The target was a DUF167 domain-containing protein from Chloroflexota.

Target sequence: MSEPRLHNGKKGAALTVRVVPGSEKDGIVAVLKDGTLKVGVQAQGEAVNNALLAFLAELFEVPVTKFEIVAGASGVDKLISVLDVDVQTVQEKVFARLQ

Starting nanobody, numbered sequentially along the chain: EVQLVESGGGLVQPGGSLRLSCAASGRTDNTGIMAWFRQAPGQEREFVAGIYLSLGIPLYADSVRGRFTNSRDNSKNTLYLQMNSLRAEDTAVYYCAAIELNEEGEVRSLNDPKYWGQGTLVTVSS

Backbone model:
């Protein structure tokens, strides 16, 4: 998973994500040993980042405007920050979404 | 290769507490998930609680959050489930289970444990 990051004095979390573009549906594919989230999105190409953030916003029930791709915007391995959510809530929602 | 043995089940009144134990043997790594499932009569087994071992992340089903606490004693390779504020609907056989990483080093589902214990009965009745 990720360690919290303060942004303007607010609580937040950082996520390591490996996105899988062109998946059959948007969803959590797996959790890796180091806590990296493997996330599938149906989108391909330049739509991938927006689809990924929209999915995470829906999953964590946090507006998409609270997310930022901090690193890896052009690749599949991304570091993403999200405000107004704590790490434990992020972890629980991720594992609850696994099949 | 991995064996799981539960203990601590019994009869308890609503509002009471019980502590379950799961002793694991043969386990040598610290990966995957050690979990508790339960099965009430006529129902499917359901995930109750677990620990994602490499990161120590506790996991809880919504129905038990705030009432149950899981923990692990690594020196004894033992998983515990402290059950507080018990209700009649918590009546079930409770199973310890181990979910391993797949060949790619991933957990893809909570519902496919590789190893199961024999279960311990918890009855909540007035």
């Amino acid at each position: 998973m990720s360690e919290p990051r303060l942004h303007n004095g607010k609580k937040g979390a950082a996520l390591t994500v490996r996105v899988v573009p062109g998946s059959e549906k948007d969803g959590i594919v797996a959790v890796l040993k180091d806590g990296t989230l493997k996330v599938g999105v149906q989108a391909q190409g330049e739509a991938v980042n927006n689809a990924l953030l929209a999915f995470l916003a829906e999953l964590f029930e946090v507006p998409v405007t609270k997310f930022e791709i901090v690193a890896g915007a052009s690749g599949v391995d991304k570091l993403i920050s999200v405000l107004d959510v704590d790490v434990q809530t992020v972890q629980e929602k991720v594992f609850a979404r696994l099949q | 290769e991995v064996q799981l043995v539960e203990s601590g089940g019994g009869l308890v009144q609503p509002g009471g507490s019980l502590r379950l134990s799961c002793a694991a043997s043969g386990r040598t790594d610290n990966t995957g998930i050690m979990a508790w499932f339960r099965q009430a009569p006529g129902q499917e087994r359901e995930f109750v609680a677990g620990i994602y071992l490499s990161l120590g992340i506790p996991l809880y089903a919504d129905s038990v959050r705030g009432r149950f606490t899981n923990s692990r004693d690594n020196s004894k390779n033992t998983l515990y489930l402290q059950m507080n504020s018990l209700r009649a609907e918590d009546t079930a056989v409770y199973y310890c289970a181990a979910i391993e990483l797949n060949e790619e080093g991933e957990v893809r589902s909570l519902n496919d444990p590789k190893y199961w214990g024999q279960g311990t009965l918890v009855t909540v009745s007035s």

Every structure and binding outcome below was computed, and none was measured.

## Trial 1: Tyr52Leu

The substitution Tyr52Leu, in the binder's CDR2, was flagged as probably binding more loosely than the starting design. Neither sequence settled into a reliable position on the target, so no contact could explain the cost of trading an aromatic ring for a smaller aliphatic group. The starting sequence remained the working design.

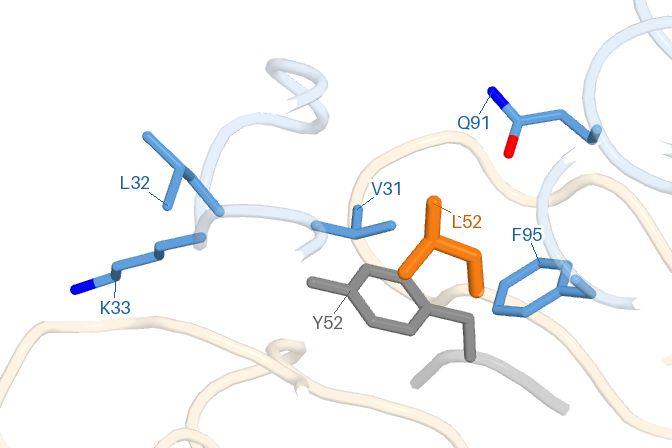
Tyr52Leu near target Val31, Lys33 and Phe95, with the old side chain in gray, the new one in orange and target residues in blue. The close-ups each come from a single predicted structure, whose polar contacts are dashed; the text follows the consensus of the predictions, so the two can differ.

## Trial 2: Ser54Trp and Leu55Phe

Binding was modelled for Ser54Trp with Leu55Phe, which together weakened it. These neighboring aromatic groups added considerable hydrophobic surface to CDR2, yet the placement of the binder stayed uncertain and offered no explanation. Neither substitution was kept.

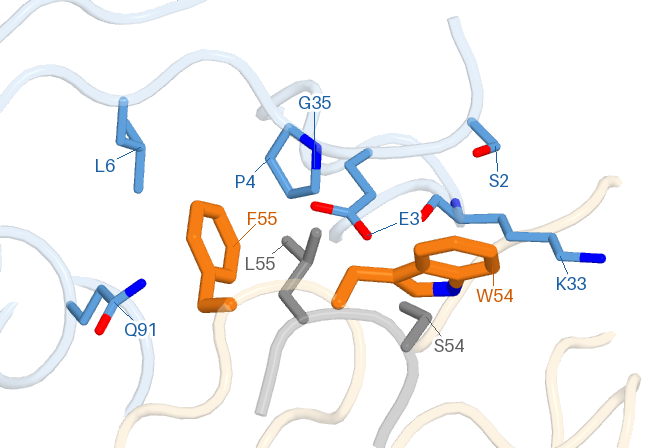
Ser54Trp and Leu55Phe near target Glu3, Pro4, Lys33 and Gly35.

## Trial 3: Leu59Phe and Leu101Phe

Predicted affinity following Leu59Phe in CDR2 and Leu101Phe in CDR3 increased greatly over that of the working design. A well-defined complex appeared where there had been none. The binder's Phe59 rested against Glu92 and Phe95 on a target helix, while its Phe101 lay against target Leu32 and Lys33, where a strand ran into a loop.

A flat ring can cover another ring or the methylene groups of a long charged side chain, so both sites plausibly suited phenylalanine. This trial alone could not apportion the gain. Both substitutions entered the working design.

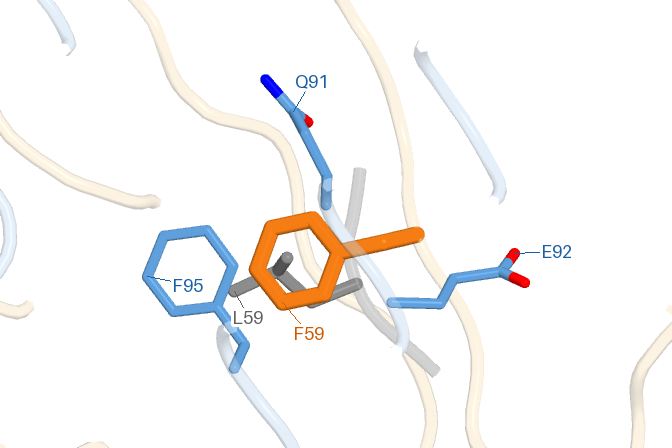
Leu59Phe beside target Gln91, Glu92 and Phe95.

## Trial 4: Phe59Tyr and Asn111Tyr

In the variant carrying Phe59Tyr and, in CDR3, Asn111Tyr, computed recognition of the target was poorer. Tyr59 kept the contacts with target Glu92 and Phe95 and also reached Gln91. Tyr111 only grazed target Gln99, as the asparagine had. These contacts did not account for the decline, and the pair was set aside.

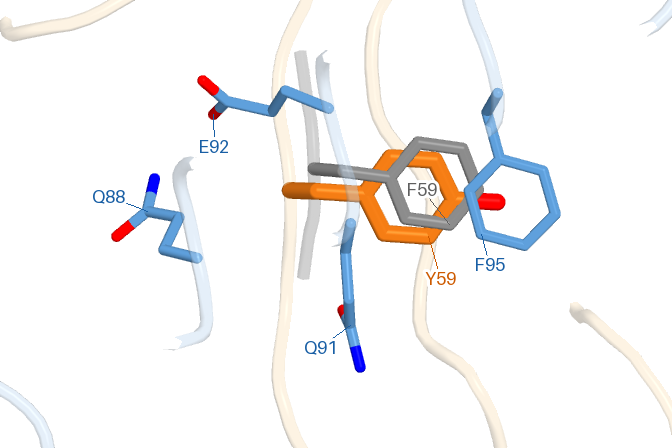
Phe59Tyr beside target Gln88, Gln91, Glu92 and Phe95.

## Trial 5: Phe59His and Phe101Leu

According to the prediction, the variant with Phe59His and Phe101Leu bound far worse than the working design. The complex was no longer well defined. A more polar ring had replaced the one against target Glu92 and Phe95, and a smaller side chain had replaced the one against Leu32 and Lys33. Weakening both hydrophobic patches at once may have been too costly, and neither change was retained.

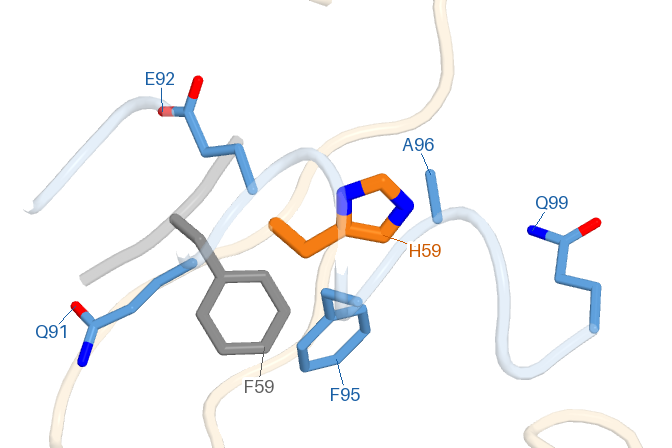
Phe59His near target Gln91, Glu92 and Phe95.

## Trial 6: Phe101Gln and Glu106Pro

The CDR3 pair Phe101Gln and Glu106Pro was marked as probably much looser in binding, and the binder lost its defined position. In the working design, Glu106 had lain across target Ala30 and Leu32 and formed a salt bridge with Lys38. Proline could supply no charge and would constrain the backbone, while glutamine removed the ring beside target Lys33. Either change could have been responsible, and both were discarded.

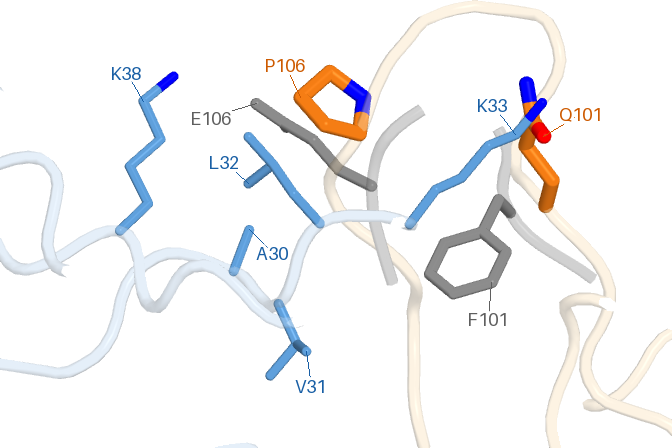
Phe101Gln and Glu106Pro, laid onto the earlier design's pose, with target Ala30, Leu32, Lys33 and Lys38.

## Trial 7: Ile57Asn and Phe59Leu

Binding was computed for the CDR2 substitutions Ile57Asn and Phe59Leu, which together impaired it severely and left no dependable complex. The binder's Ile57 had leaned on target Gln91, and its Phe59 on Glu92 and Phe95. One contact with the helix thus became polar as the other became smaller. Their separate effects could not be distinguished, and the working design was unchanged.

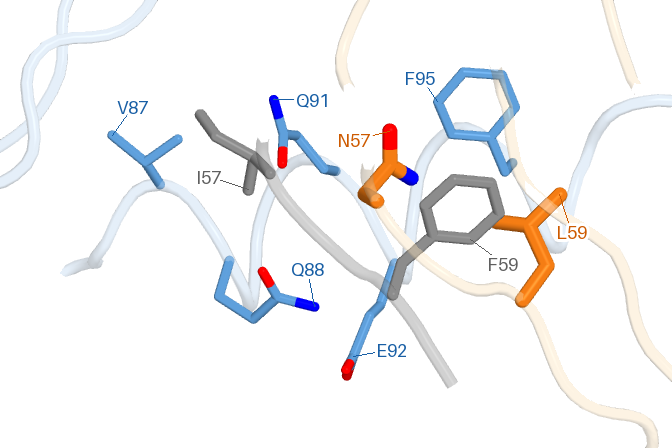
Ile57Asn and Phe59Leu near target Gln91, Glu92 and Phe95.

## Trial 8: Phe101Leu

Expected affinity following Phe101Leu alone decreased relative to the working design. The complex held, but Leu101 touched only target Lys33, whereas the ring had also covered Leu32. New contacts from binder Thr31 to target Lys33, and from framework Arg65 to target Glu92, did not compensate.

This reversal isolated a contribution from Phe101, probably owed to its broader surface. It also implied that Phe59 had helped establish the complex, since the starting design, with leucine at both positions, had formed no clear one. Phe101 stayed.

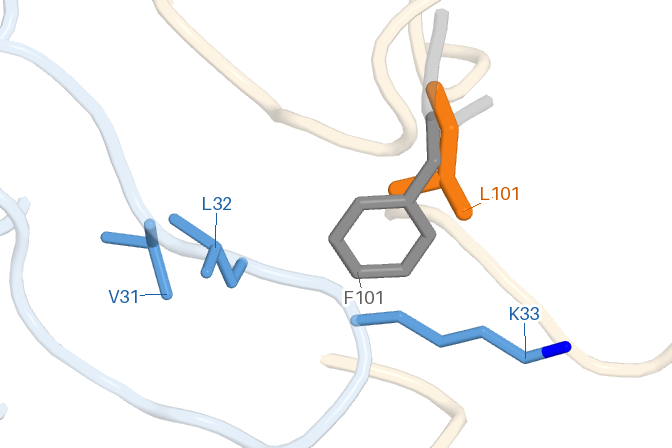
Phe101Leu beside target Val31, Leu32 and Lys33.

## Trial 9: Tyr52Ser

In the Tyr52Ser variant, predicted recognition was poorer. The binder's Tyr52 had pressed against target Val31 and hydrogen-bonded to the backbone of Leu32 and Lys33. Serine lost these interactions and merely brushed target Gln91, although binder Ile57 picked up a contact with target Gln88. Taken with the earlier leucine result, this suggested that position 52 needed a large ring to reach the strand. Serine was not adopted.

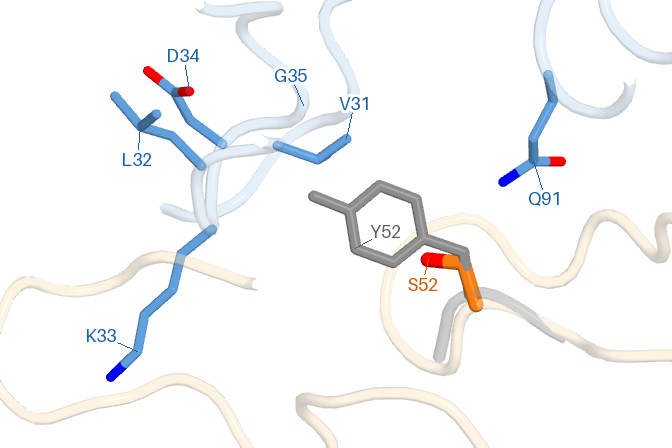
Tyr52Ser near target Val31, Leu32, Lys33 and Gln91.

## Trial 10: Leu110Ile

By the prediction, the CDR3 variant Leu110Ile bound about as well as the working design. Leucine had made glancing contact with target Phe95 and Gln99, and isoleucine made similarly light contact with Phe95 and Leu98. Moving the branch of an equally large, loosely packed side chain apparently mattered little. Leu110 was left in place.

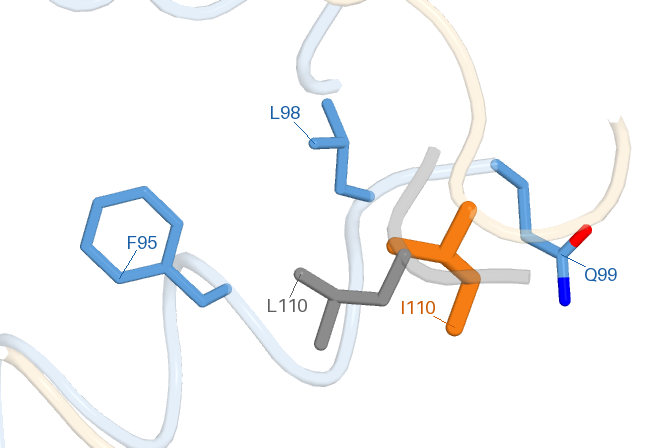
Leu110Ile beside target Phe95, Leu98 and Gln99.

## Trial 11: Phe101Lys and Val107Ile

Phe101Lys with Val107Ile, both in CDR3, was flagged as probably far looser in binding, and no reliable complex emerged. Lysine put a positive charge where the ring had lain against target Leu32 and Lys33, which could have repelled the latter. Binder Val107 had formed a main-chain hydrogen bond with target Val31. Isoleucine could in principle keep that bond, making the lysine the likelier cause, though the two were not separated. Both were dropped.

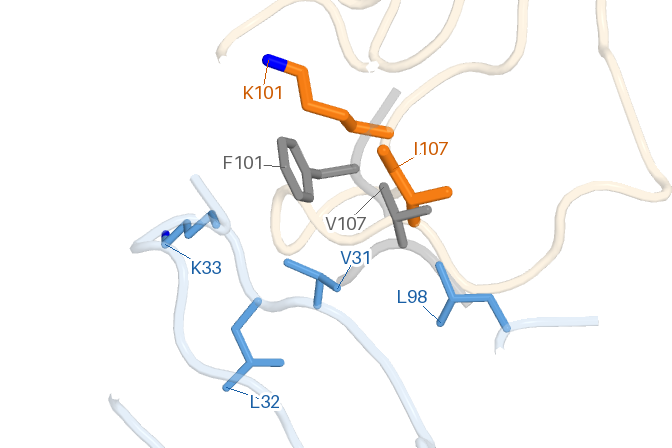
Phe101Lys and Val107Ile near target Val31, Leu32, Lys33 and Leu98.

## Trial 12: Tyr52Phe and Glu100Leu

Binding was modelled for Tyr52Phe with the CDR3 substitution Glu100Leu, which together strengthened it greatly. Phe52 gave up the tyrosine's hydrogen bonds to the target backbone but stayed against Val31 and now also met Lys33 and Phe95, spanning strand and helix. Binder Ser54 came into contact with target Lys33 as well.

Without its hydroxyl, the ring may have settled better between these largely nonpolar groups. Position 100 had no persistent target contact before or after, but leucine could have acted through the shape or charge of CDR3, so neither substitution could take sole credit. Both were carried forward.

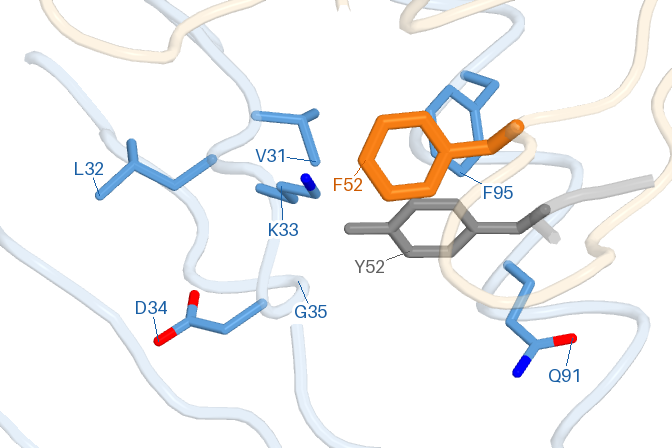
Tyr52Phe among target Val31, Leu32, Lys33 and Phe95.

## Trial 13: Glu106Gln and Leu110Ser

Computed affinity following Glu106Gln and Leu110Ser fell sharply from that of the new working design, and the binder's placement became uncertain. Glutamine preserved the size of the side chain lying over target Ala30 and Leu32, but lacked the charge for the salt bridge with Lys38. Serine removed the hydrophobic bulk that had by now settled against target Leu98. Either loss could explain the result, and the pair was rejected.

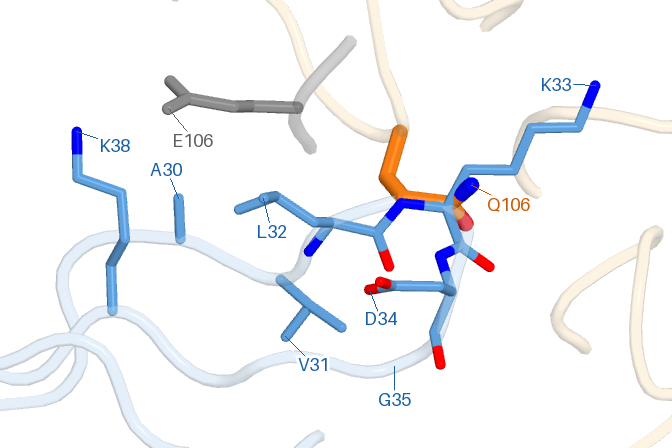
Glu106Gln, laid onto the earlier design's pose, with target Ala30, Leu32 and Lys38.

## Trial 14: Leu55Phe and Phe101Gln

In the variant combining Leu55Phe and Phe101Gln, modelled recognition was much poorer, with no well-defined complex. The binder's Leu55 had only skimmed target Met1, Lys33, Asp34 and Gly35, while its Phe101 had rested on Lys33. Loss of that ring fitted the earlier results at position 101, but crowding by Phe55 could not be excluded. Neither change was kept.

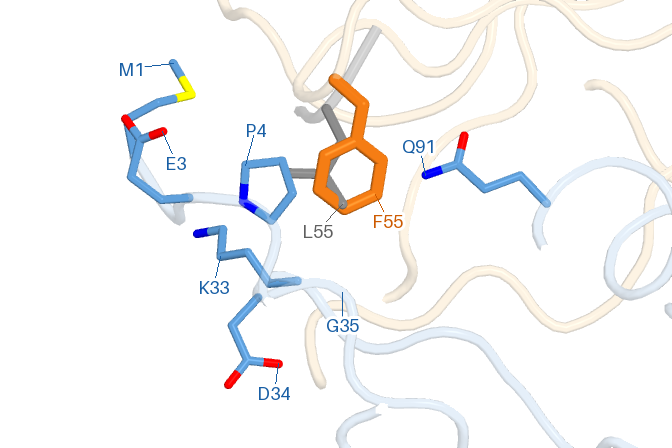
Leu55Phe near target Met1, Lys33, Asp34 and Gly35.

## Trial 15: Gly105Phe

According to the prediction, the CDR3 variant Gly105Phe bound far worse than the working design. This single substitution was enough to leave the complex undefined. The binder's Gly105 had been hydrogen-bonded to target Lys33, backbone to backbone. Glycine permits close approach and backbone angles that other residues disfavor, and phenylalanine probably interfered with one or both. The glycine was retained.

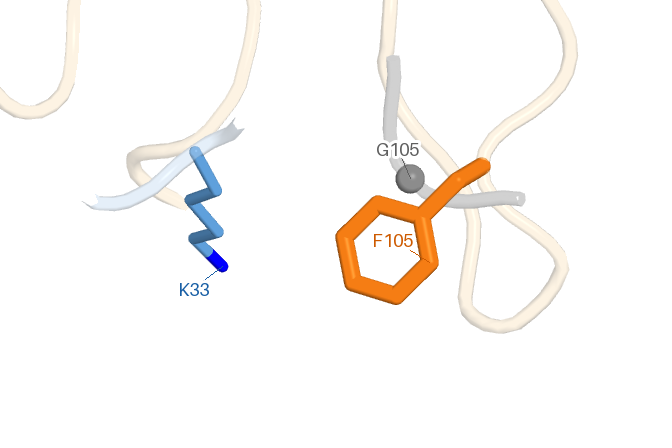
Gly105Phe, laid onto the earlier design's pose, beside target Lys33.

## Trial 16: Phe59Leu

Phe59Leu on its own was marked as probably binding more tightly than the working design. Leu59 gave up the contact with target Glu92 but stayed against Phe95, and binder Leu110 now also closed onto Phe95. With Phe52 already touching that target ring, a smaller neighbor may have allowed a better fit around it.

The same substitution had fared badly alongside Ile57Asn, but that was before Phe52 and Leu100 arrived, so either the asparagine or the background could explain the contrast. Leu59 joined the working design.

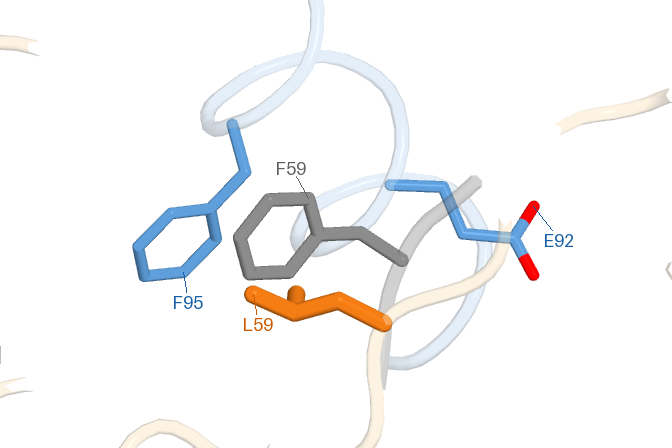
Phe59Leu beside target Glu92 and Phe95.

## Trial 17: Phe101Gln and Arg108Met

Binding was predicted for Phe101Gln with Arg108Met, both in CDR3, which together reduced it drastically and left no trustworthy complex. The binder's Arg108 had sat near target Lys38, so methionine might have relieved a repulsion between like charges. Any such benefit was hidden, as glutamine again displaced the ring on target Lys33. The effect of Arg108Met itself remained unknown, and both changes were discarded.

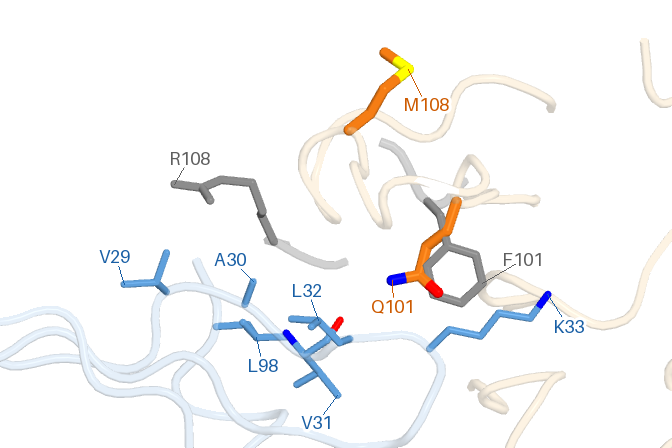
Phe101Gln and Arg108Met, laid onto the earlier design's pose, with target Ala30, Val31, Leu32 and Lys33.

## Trial 18: Asn111His

Predicted affinity following Asn111His was essentially maintained. Histidine made fuller contact with target Gln99 than asparagine had. Binder Ser109 also packed against Gln99, and binder Leu110 formed a main-chain hydrogen bond with it. Gln99 was the last residue of the target sequence, and contacts with a presumably mobile chain end may have been worth little. Asn111 was kept.

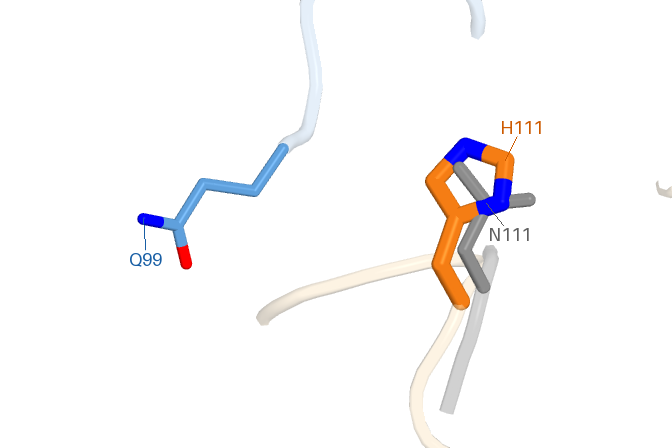
Asn111His beside target Gln99.

## The resulting design

The best design came from trial 16. It differed from the start by Tyr52Phe, Glu100Leu and Leu101Phe, position 59 having returned to leucine. It was predicted to bind far better than the starting nanobody, through a well-defined interface.

Final sequence: EVQLVESGGGLVQPGGSLRLSCAASGRTDNTGIMAWFRQAPGQEREFVAGIFLSLGIPLYADSVRGRFTNSRDNSKNTLYLQMNSLRAEDTAVYYCAAILFNEEGEVRSLNDPKYWGQGTLVTVSS

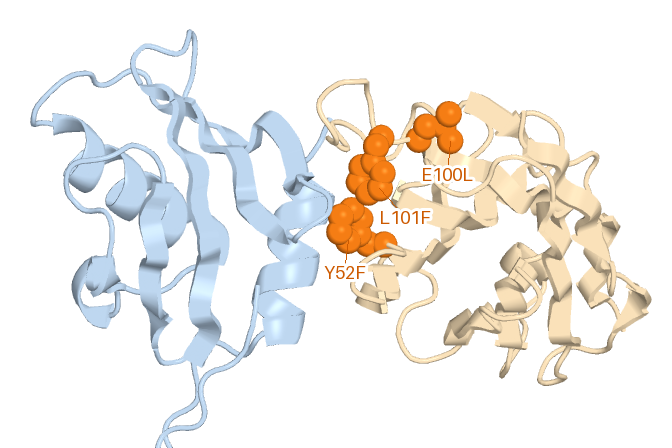
The whole final complex, with the target in pale blue, the binder in pale orange and the side chains that differ from the start as orange spheres.

## What the predictions favored

On the target helix, the predictions favored a hydrophobic cluster around Phe95, supplied by binder Ile33, Phe52, Ile57, Leu59 and Leu110. Position 52 did best with a ring that also reached target Val31 and Lys33, and phenylalanine there gave its gain together with Leu100. In that setting, leucine suited position 59 better than phenylalanine. Binder Arg65 added a salt bridge to target Glu92, though it was never varied.

Along the target strand and adjoining loop, the favored arrangement had an aromatic Phe101 against Lys33 and main-chain hydrogen bonds from binder Gly105 and Val107 to target Lys33 and Val31. Binder Ser54 also bonded to the backbone of target Lys33, and an acidic Glu106 paired with target Lys38.

The predictions argued most directly against bulk at binder position 105 and against smaller, nonaromatic side chains at 52 and 101. Polar substitutions at 57, 59, 101 and 110, and loss of the charge at 106, also fared poorly, although only in combinations. Extra contact with the target's terminal Gln99 brought no predicted gain.